The starting design is a nanobody that sits against a NUDIX hydrolase from Alphaproteobacteria, using its three CDR loops and one face of its framework. Every structure here is computed, and each verdict comes from a prediction, not a measured affinity.

Target sequence: MASQETFVAQSGIIPYRNKGKDLEVLLITSVGSSRWILPKGHIEDGMSPRESATKEALEEAGVNGTVSTKKIGDYTYSKKEKKNGPIYKVDIYAMHVNFELEIWPEEGERRRKWMPIQEAIKSVNEKGLRSVIRHFSELMGK

Starting nanobody: QVQLVESGGGLVQAGGSLRLSCAASGSTGSPYVEGWYRQAPGKQRELVAAIKNNGYIKYADSVKGRFTLSRDNAKNTVYLQMNSLKPEDTAVYYCNVISEFLYWGQGTQVTVSS

Predicted structure:
């Protein structure tokens, strides 16, 4: 079994809000398969992972807010491709959402939905992503 | 450092018109979305009108048929023509640009008297 020695670097955001005592997170659908995911993308030249993740949350999910200074977790995934496709590593930062835009770059291309965090965990198919959301739930005491 | 500067606000009688302008003090890059939000006292900031880089324009239902958004590409300026103004249009109007970053103007007051 050939191992991947390098990852394609990505970063993303787990957008969250407190609704009373409940913790909610914002998920978006992937364009191709309409699976529930977090906003994420490749880290652009000249940007830190945190900055790039913030840009992806704005472009893909139409949200902005206060972003954690350090990543809260990461996960890997691979796309369904022929053998030897790249493995992606996604650094995840937490964003306390301050504002939701009503029109944003990828509006209409993706759905977005606030979910209680336990529902979000159940809604995500990608095992690594689910683990990151579960870890965030534990960090927030929920 | 980029700043968005709104102009054209003020006091106007109901039924009147105002034209808002938004210009950048520097480069916002290649905007994906440009437009206007407004915020009345005690309310959340809400969309008024915005244009995407593909030409699609979205209006809030409350302003359709009365407000017209336009863009002057040569001046890199976005305009909001507001006709048939109503007291409920009273708010601070904010220019908004989405490019690589989210930009907001400082806001311009529009007051519509009955």
């Amino acid at each position: 079994m050939a191992s991947q020695e390098t990852f394609v670097a990505q970063s993303g955001i787990i957008p969250y809000r407190n609704k009373g005592k409940d913790l909610e997170v914002l998920l978006i659908t992937s364009v191709g398969s309409s699976r529930w995911i977090l906003p994420k993308g490749h880290i652009e030249d000249g940007m830190s992972p945190r900055e790039s993740a913030t840009k992806e949350a704005l472009e893909e999910a139409g949200v902005n807010g206060t972003v954690s200074t350090k990543k809260i977790g990461d996960y890997t995934y691979s796309k369904k491709e022929k053998k030897n496709g790249p493995i992606y590593k996604v650094d995840i930062y937490a964003m306390h959402v301050n504002f939701e835009l009503e029109i944003w770059p990828e509006e209409g291309e993706r759905r977005r939905k606030w979910m209680p965090i336990q529902e979000a965990i159940k809604s995500v198919n990608e095992k690594g992503l689910r683990s990151v959301i579960r870890h965030f739930s534990e960090l927030m005491g929920k | 450092q980029v700043q968005l500067v709104e102009s054209g606000g003020g006091l106007v009688q109901a039924g009147g018109s105002l034209r808002l302008s938004c210009a950048a003090s520097g480069s916002t890059g290649s905007p994906y979305v440009e437009g206007w939000y407004r915020q009345a006292p005690g309310k959340q900031r809400e969309l008024v009108a915005a244009i995407k880089n593909n030409g699609y324009i979205k209006y809030a239902d409350s302003v359709k048929g009365r407000f017209t958004l336009s863009r002057d590409n040569a001046k890199n300026t976005v305009y909001l023509q507001m006709n048939s103004l109503k007291p409920e249009d009273t708010a601070v109007y904010y220019c908004n640009v989405i490019s690589e970053f989210l930009y907001w103007g400082q806001g311009t007051q529009v007051t519509v008297s009955s």

Numbering runs sequentially along each chain, not by an antibody scheme. The binder's CDR1, CDR2 and framework gather around a target loop running from Leu101 to Glu107, with several hydrogen bonds to its backbone. CDR3 reaches across to the target's Met47 and a helix bearing Lys55 and Leu58. Substitutions always refer to the binder.

## Design 1: positions 52 and 102

Lys52 goes to Pro and Leu102 to Met. The lysine hydrogen-bonds to the target backbone at Pro105 and Glu107, while the leucine touches the target's Leu58, Asn64 and Leu101. The predicted interface is far worse than the starting design's.

No reliable pose emerges. Proline cannot supply lysine's hydrogen bonds, a plausible cause, though methionine may contribute.

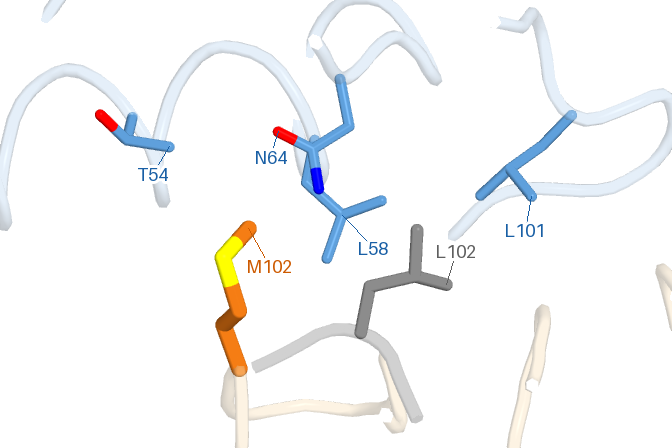
Leu102 to Met near the target's Leu58, Asn64 and Leu101, with the old side chain gray, the new one orange and target residues blue. Dashes in these pictures mark polar contacts in a single prediction; a bond that most other predictions lack is treated as absent in the text.

## Design 2: position 33

Val33, which rests against the target's Ile103, Trp104 and Pro105, becomes Leu. With this substitution, the binder is predicted to hold the target far less firmly.

Leucine keeps all three partners, but Lys52 stops packing on the target's Pro105, and Leu102 leaves the target's Leu101. The longer side chain may unsettle the fit here.

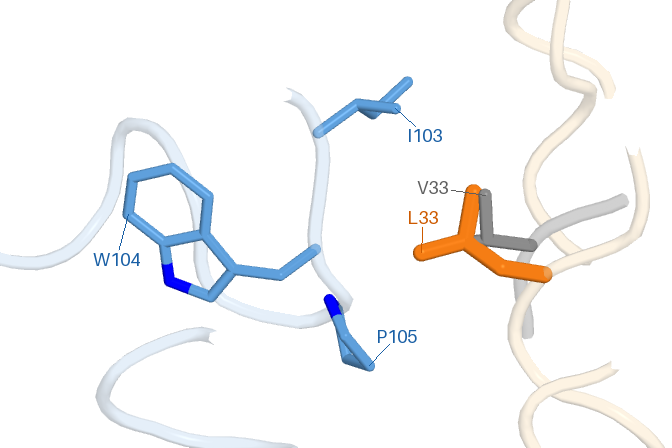
Val33 to Leu beside the target's Ile103, Trp104 and Pro105.

## Design 3: positions 33 and 100

Val33 to Leu returns, joined by Glu100 to Pro. The glutamate touches the target's Met47 and Lys55 and lies near the like-charged Glu44. In the model, this variant binds more strongly than the starting design and becomes the running best.

Leu33 touches the target's Ile103 and Trp104, Pro100 meets its Lys55, and Phe101 gains its Met47 and Glu51. Only the proline separates this design from the previous one. It removes a negative charge and may stiffen CDR3 in a shape that presents Phe101 to the target.

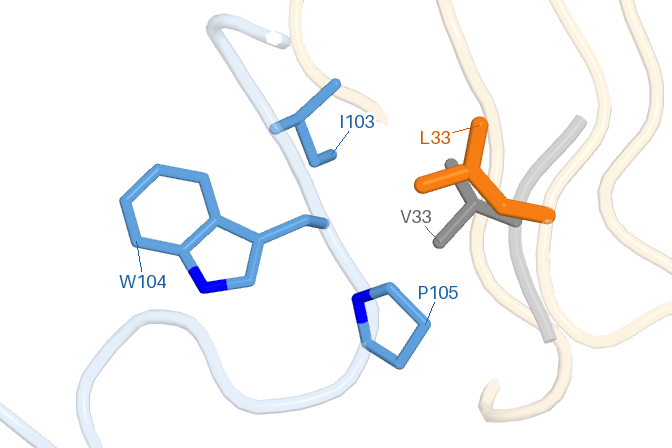
Val33 to Leu with the target's Ile103, Trp104 and Pro105.

## Design 4: positions 32 and 101

Tyr32, lying against the target's Glu59 and Pro105, becomes Ser. Phe101, against the target's Met47, Glu51 and Lys55, becomes Tyr. The computed interface is worse than that of the running best.

Ser32 hydrogen-bonds to Glu59 and still touches Pro105, but Tyr101 keeps only Met47. The added hydroxyl may spoil the ring's seating, although the serine could also matter.

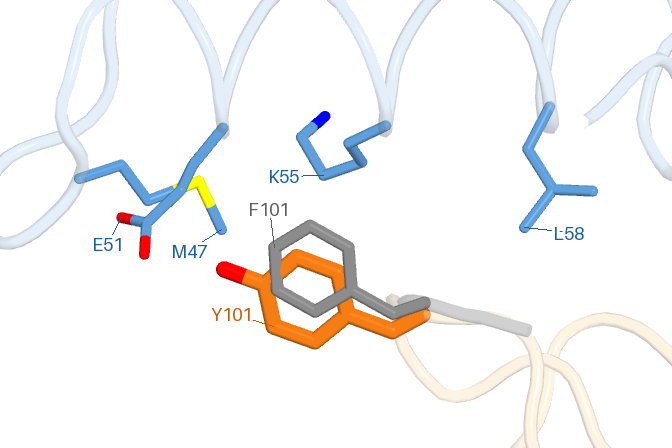
Phe101 to Tyr near the target's Met47, Glu51, Lys55 and Leu58.

## Design 5: positions 33 and 56

Leu33 goes to Ala and Tyr56 to Met. Both old residues touch the target's Ile103, and the leucine also reaches its Trp104. With this pair, the binder is expected to grip less firmly.

Ala33 only grazes Ile103, and Met56 finds no lasting partner. Binder Lys58 also loses its hydrogen bond to the target's Glu102 and salt bridge to Glu107. Thinner nonpolar cover around Ile103 probably loosens the whole patch.

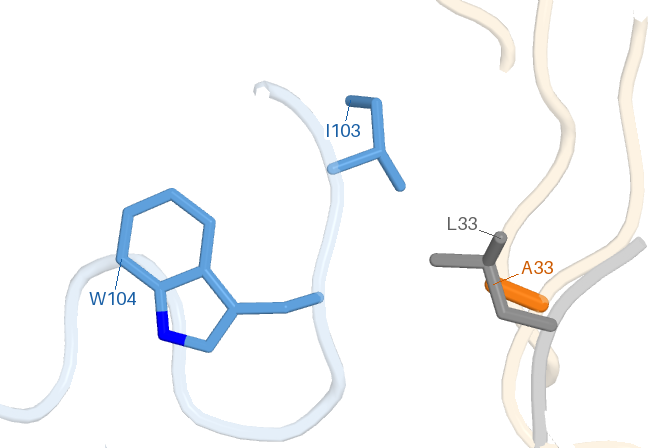
Leu33 to Ala beside the target's Ile103 and Trp104.

## Design 6: positions 50 and 100

Ala50, touching the target's Ile103, becomes Met, and Pro100, touching its Lys55, becomes Lys. The variant is predicted to bind far less strongly than the running best.

Lys100 forms a salt bridge with the target's Glu44, and Met50 still meets Ile103, but Lys52 loses its hold on the target's Pro105. Crowding by methionine or the loss of proline's rigidity could outweigh the new charge pair.

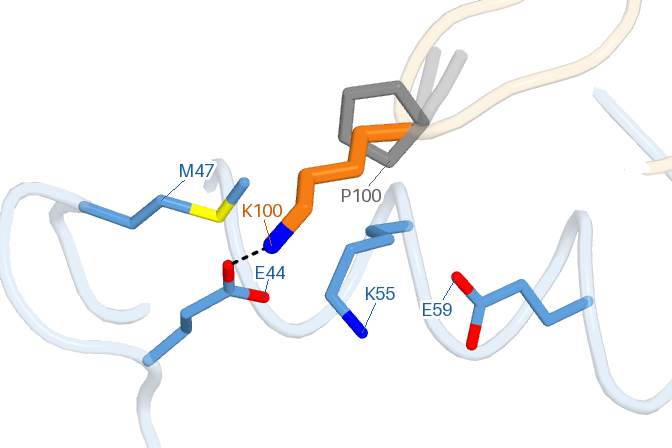
Pro100 to Lys among the target's Glu44, Met47, Lys55 and Glu59.

## Design 7: positions 33 and 34

Leu33, against the target's Ile103 and Trp104, reverts to Val, while Glu34, which has no steady partner, becomes Met. The predicted interface is about equal to that of the running best, which stays in place.

Val33 touches the target's Trp104 and Pro105, and Met34 stays clear of the target. With Pro100 present, either valine or leucine seems workable at 33.

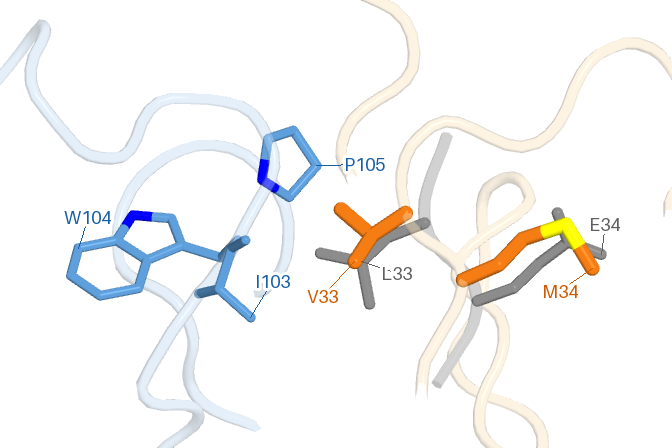
Leu33 to Val and Glu34 to Met, with the target's Ile103, Trp104 and Pro105.

## Design 8: position 98

Ile98, which contacts the target's Leu58 and Pro105, becomes Val. The binder now holds the target more firmly in the model, making this the running best.

Valine keeps only Leu58, and Leu33 loses the target's Trp104, so the contacts do not explain the gain. Perhaps trimming one carbon lets the surfaces settle while preserving a branched, nonpolar side chain.

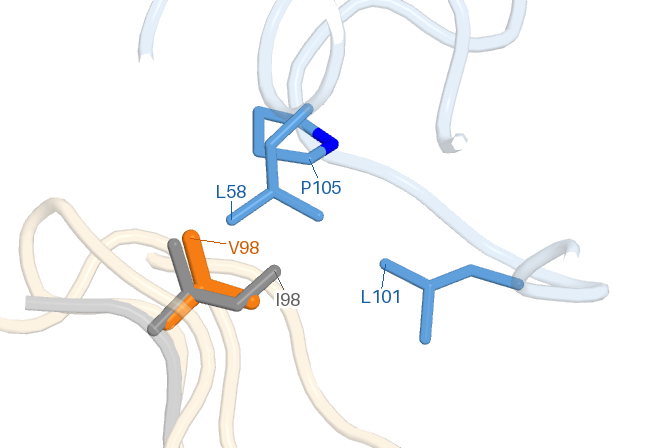
Ile98 to Val near the target's Leu58, Leu101 and Pro105.

## Design 9: position 54

Asn54, a CDR2 residue with no lasting target contact, becomes Ser. This variant is expected to bind far less strongly than the running best.

The prediction finds no dependable pose, and no lost contact at 54 accounts for that. Asparagine often supports tight turns, so it may shape the loop carrying Lys52.

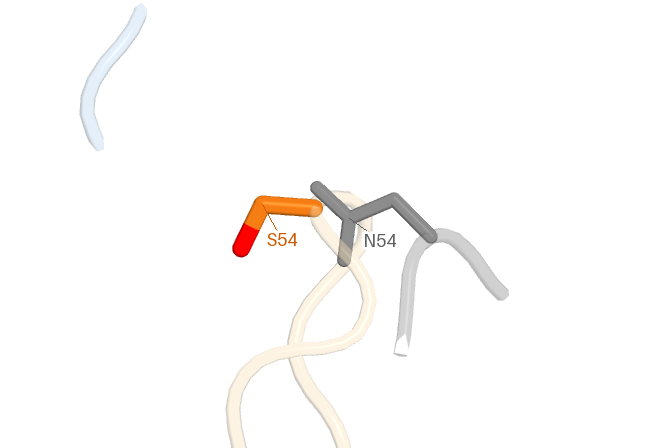
Asn54 to Ser, laid onto the earlier design's pose, with no target residue close enough to draw.

## Design 10: positions 56 and 101

Tyr56 goes to Lys and Phe101 to Asn. The tyrosine touches the target's Ile103, and the phenylalanine its Met47, Glu51 and Lys55. The modelled interface is far worse than that of the running best.

The binder adopts a different pose, with Lys56 making no steady contact and Asn101 just brushing the target's Arg50. Losing aromatic packing at two separate patches probably removes the support for the original orientation.

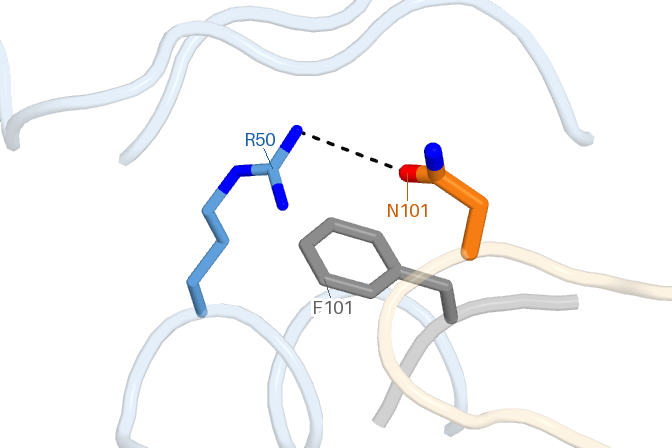
Phe101 to Asn near the target's Arg50, with the old binder laid onto the new pose.

## Design 11: positions 32 and 33

Tyr32 becomes Phe and Leu33 becomes Thr. The tyrosine touches the target's Pro105 and hydrogen-bonds to its Glu59, while the leucine covers its Ile103. With these substitutions, the predicted hold is far weaker.

Phe32 keeps the packing without the hydrogen bond. Thr33 meets the target's Trp104 instead of Ile103, which binder Leu47 also leaves. A small polar residue may suit this greasy patch poorly, though the two effects cannot be separated.

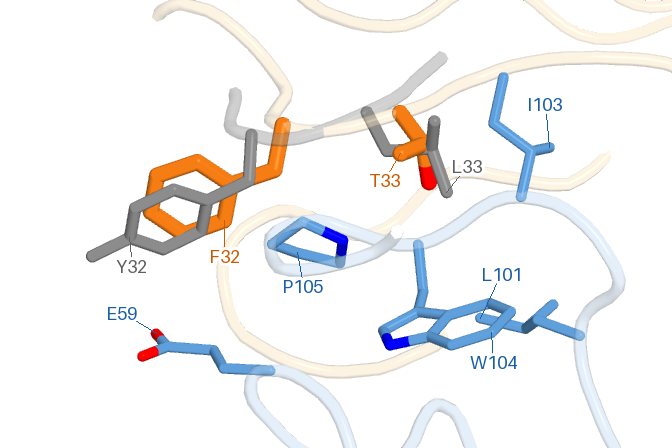
Leu33 to Thr and Tyr32 to Phe near the target's Glu59, Ile103, Trp104 and Pro105.

## Design 12: positions 58 and 101

Lys58 goes to Pro and Phe101 to His. The lysine bonds to the target's Glu102 backbone and pairs with its Glu107, while the phenylalanine lies on its Met47, Glu51 and Lys55. Computed binding is far weaker than for the running best.

The pose shifts. Pro58 keeps only a contact with the target's Ile103, His101 skims its Met47 and Leu58, and Lys52 lets go of its Pro105. Both anchors probably suffer, one losing polar bonds and the other a nonpolar ring.

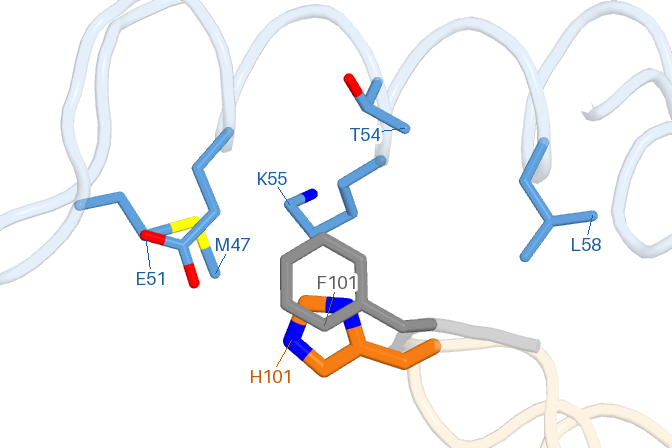
Phe101 to His near the target's Met47, Glu51, Lys55 and Leu58.

## Design 13: positions 96 and 102

Asn96, which grazes the target's Leu101, becomes Val. Leu102, against the target's Leu58 and Asn64, becomes Phe. The predicted interface is far worse than that of the running best.

Val96 has no steady partner, while Phe102 reaches the target's Leu58, Phe99 and Leu101. The bulkier ring may lever the binder aside, since Leu47 and Lys52 lose their hydrogen bonds to the target's Glu102 and Glu107, respectively.

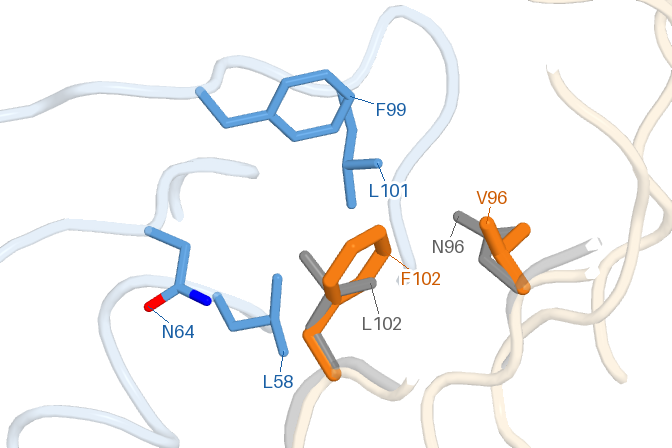
Leu102 to Phe and Asn96 to Val near the target's Leu58, Asn64, Phe99 and Leu101.

## Design 14: positions 29 and 32

Gly29, with no steady contact, becomes Arg. Tyr32, which hydrogen-bonds to the target's Glu59 and touches its Pro105, becomes Lys. The binder is predicted to hold the target more firmly, and this becomes the running best.

Arg29 forms a salt bridge with the target's Glu44, Lys32 keeps Pro105, and Pro100 gains the target's Met47. Added positive charge plausibly suits this acidic surface, though neither substitution is tried alone.

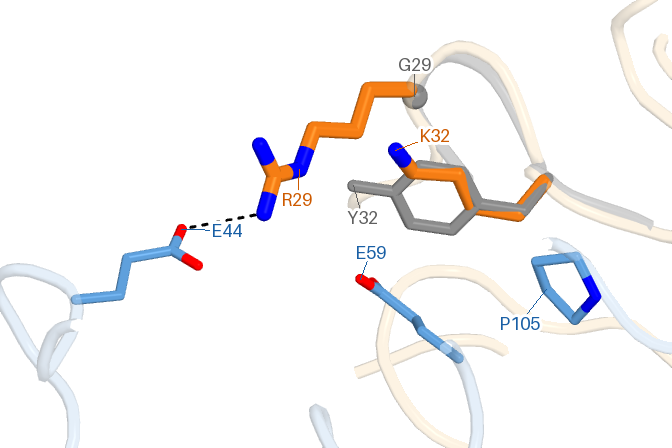
Tyr32 to Lys and Gly29 to Arg with the target's Glu44, Glu59 and Pro105.

## Design 15: positions 98 and 100

Val98, on the target's Leu58, becomes Gly, and Pro100, on its Met47 and Lys55, reverts to Glu. In the model, the variant binds far less strongly than the running best.

Gly98 hardly reaches Leu58, Glu100 keeps only Met47, and Tyr37 loses its hydrogen bond to the target's Glu102. Together, the substitutions likely leave CDR3 more flexible and less well packed.

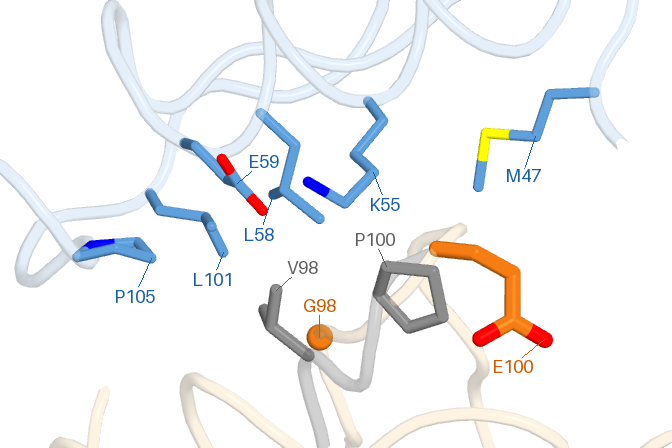
Pro100 to Glu and Val98 to Gly near the target's Met47, Lys55 and Leu58.

## Design 16: positions 29 and 102

Arg29, paired with the target's Glu44, becomes Tyr, and Leu102, on its Leu58 and Asn64, becomes Val. The computed interface is far worse than that of the running best.

Tyr29 makes no lasting contact, Val102 keeps both partners, and Pro100 loses the target's Met47. The missing salt bridge is a plausible cause, but the shorter valine may also fit less snugly.

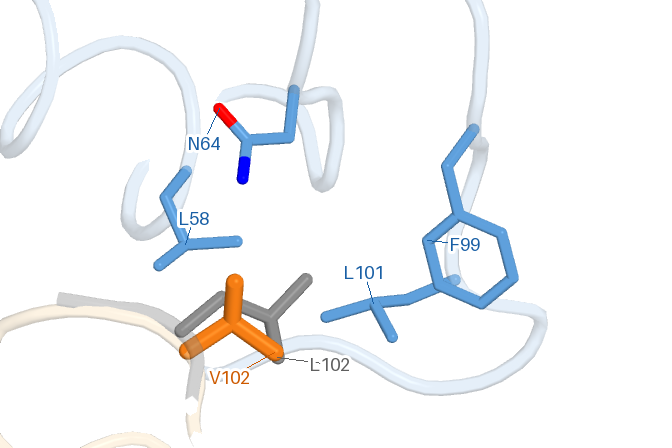
Leu102 to Val near the target's Leu58, Asn64, Phe99 and Leu101.

## What this target wants

The overall best is design 14, carrying Gly29 to Arg, Tyr32 to Lys, Val33 to Leu, Ile98 to Val and Glu100 to Pro. It has a confidently modelled interface and is predicted to bind far better than the starting design.

Final sequence: QVQLVESGGGLVQAGGSLRLSCAASGSTRSPKLEGWYRQAPGKQRELVAAIKNNGYIKYADSVKGRFTLSRDNAKNTVYLQMNSLKPEDTAVYYCNVVSPFLYWGQGTQVTVSS

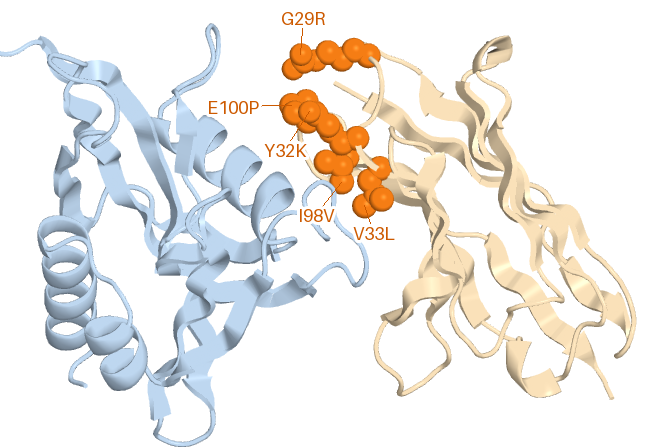
The final complex, with the target pale blue, the binder pale orange and side chains that differ from the start as orange spheres.

The predictions favor a binder that clasps the target loop around Ile103. Leu47, Lys52 and Lys58 combine packing with hydrogen bonds to that loop's backbone, and position 33 suits leucine or valine once Pro100 is present. Framework residues Tyr37, Arg45 and Trp104, never varied here, cover the target's Phe99.

In CDR3, the predictions favor valine at 98 and leucine at 102 against the target's Leu58, with rigid Pro100 and aromatic Phe101 by its Met47. In CDR1, they favor the positive pair Arg29 and Lys32, with the arginine reaching the target's Glu44.

They argue against replacing Asn54, even though it makes no steady contact. Paired substitutions also suggest avoiding proline at 52 or 58, more polar residues at 101, alanine or threonine at 33, glycine at 98, and extra bulk at 50 or 102. A new salt bridge or hydrogen bond does not guarantee a predicted gain when contacts elsewhere loosen.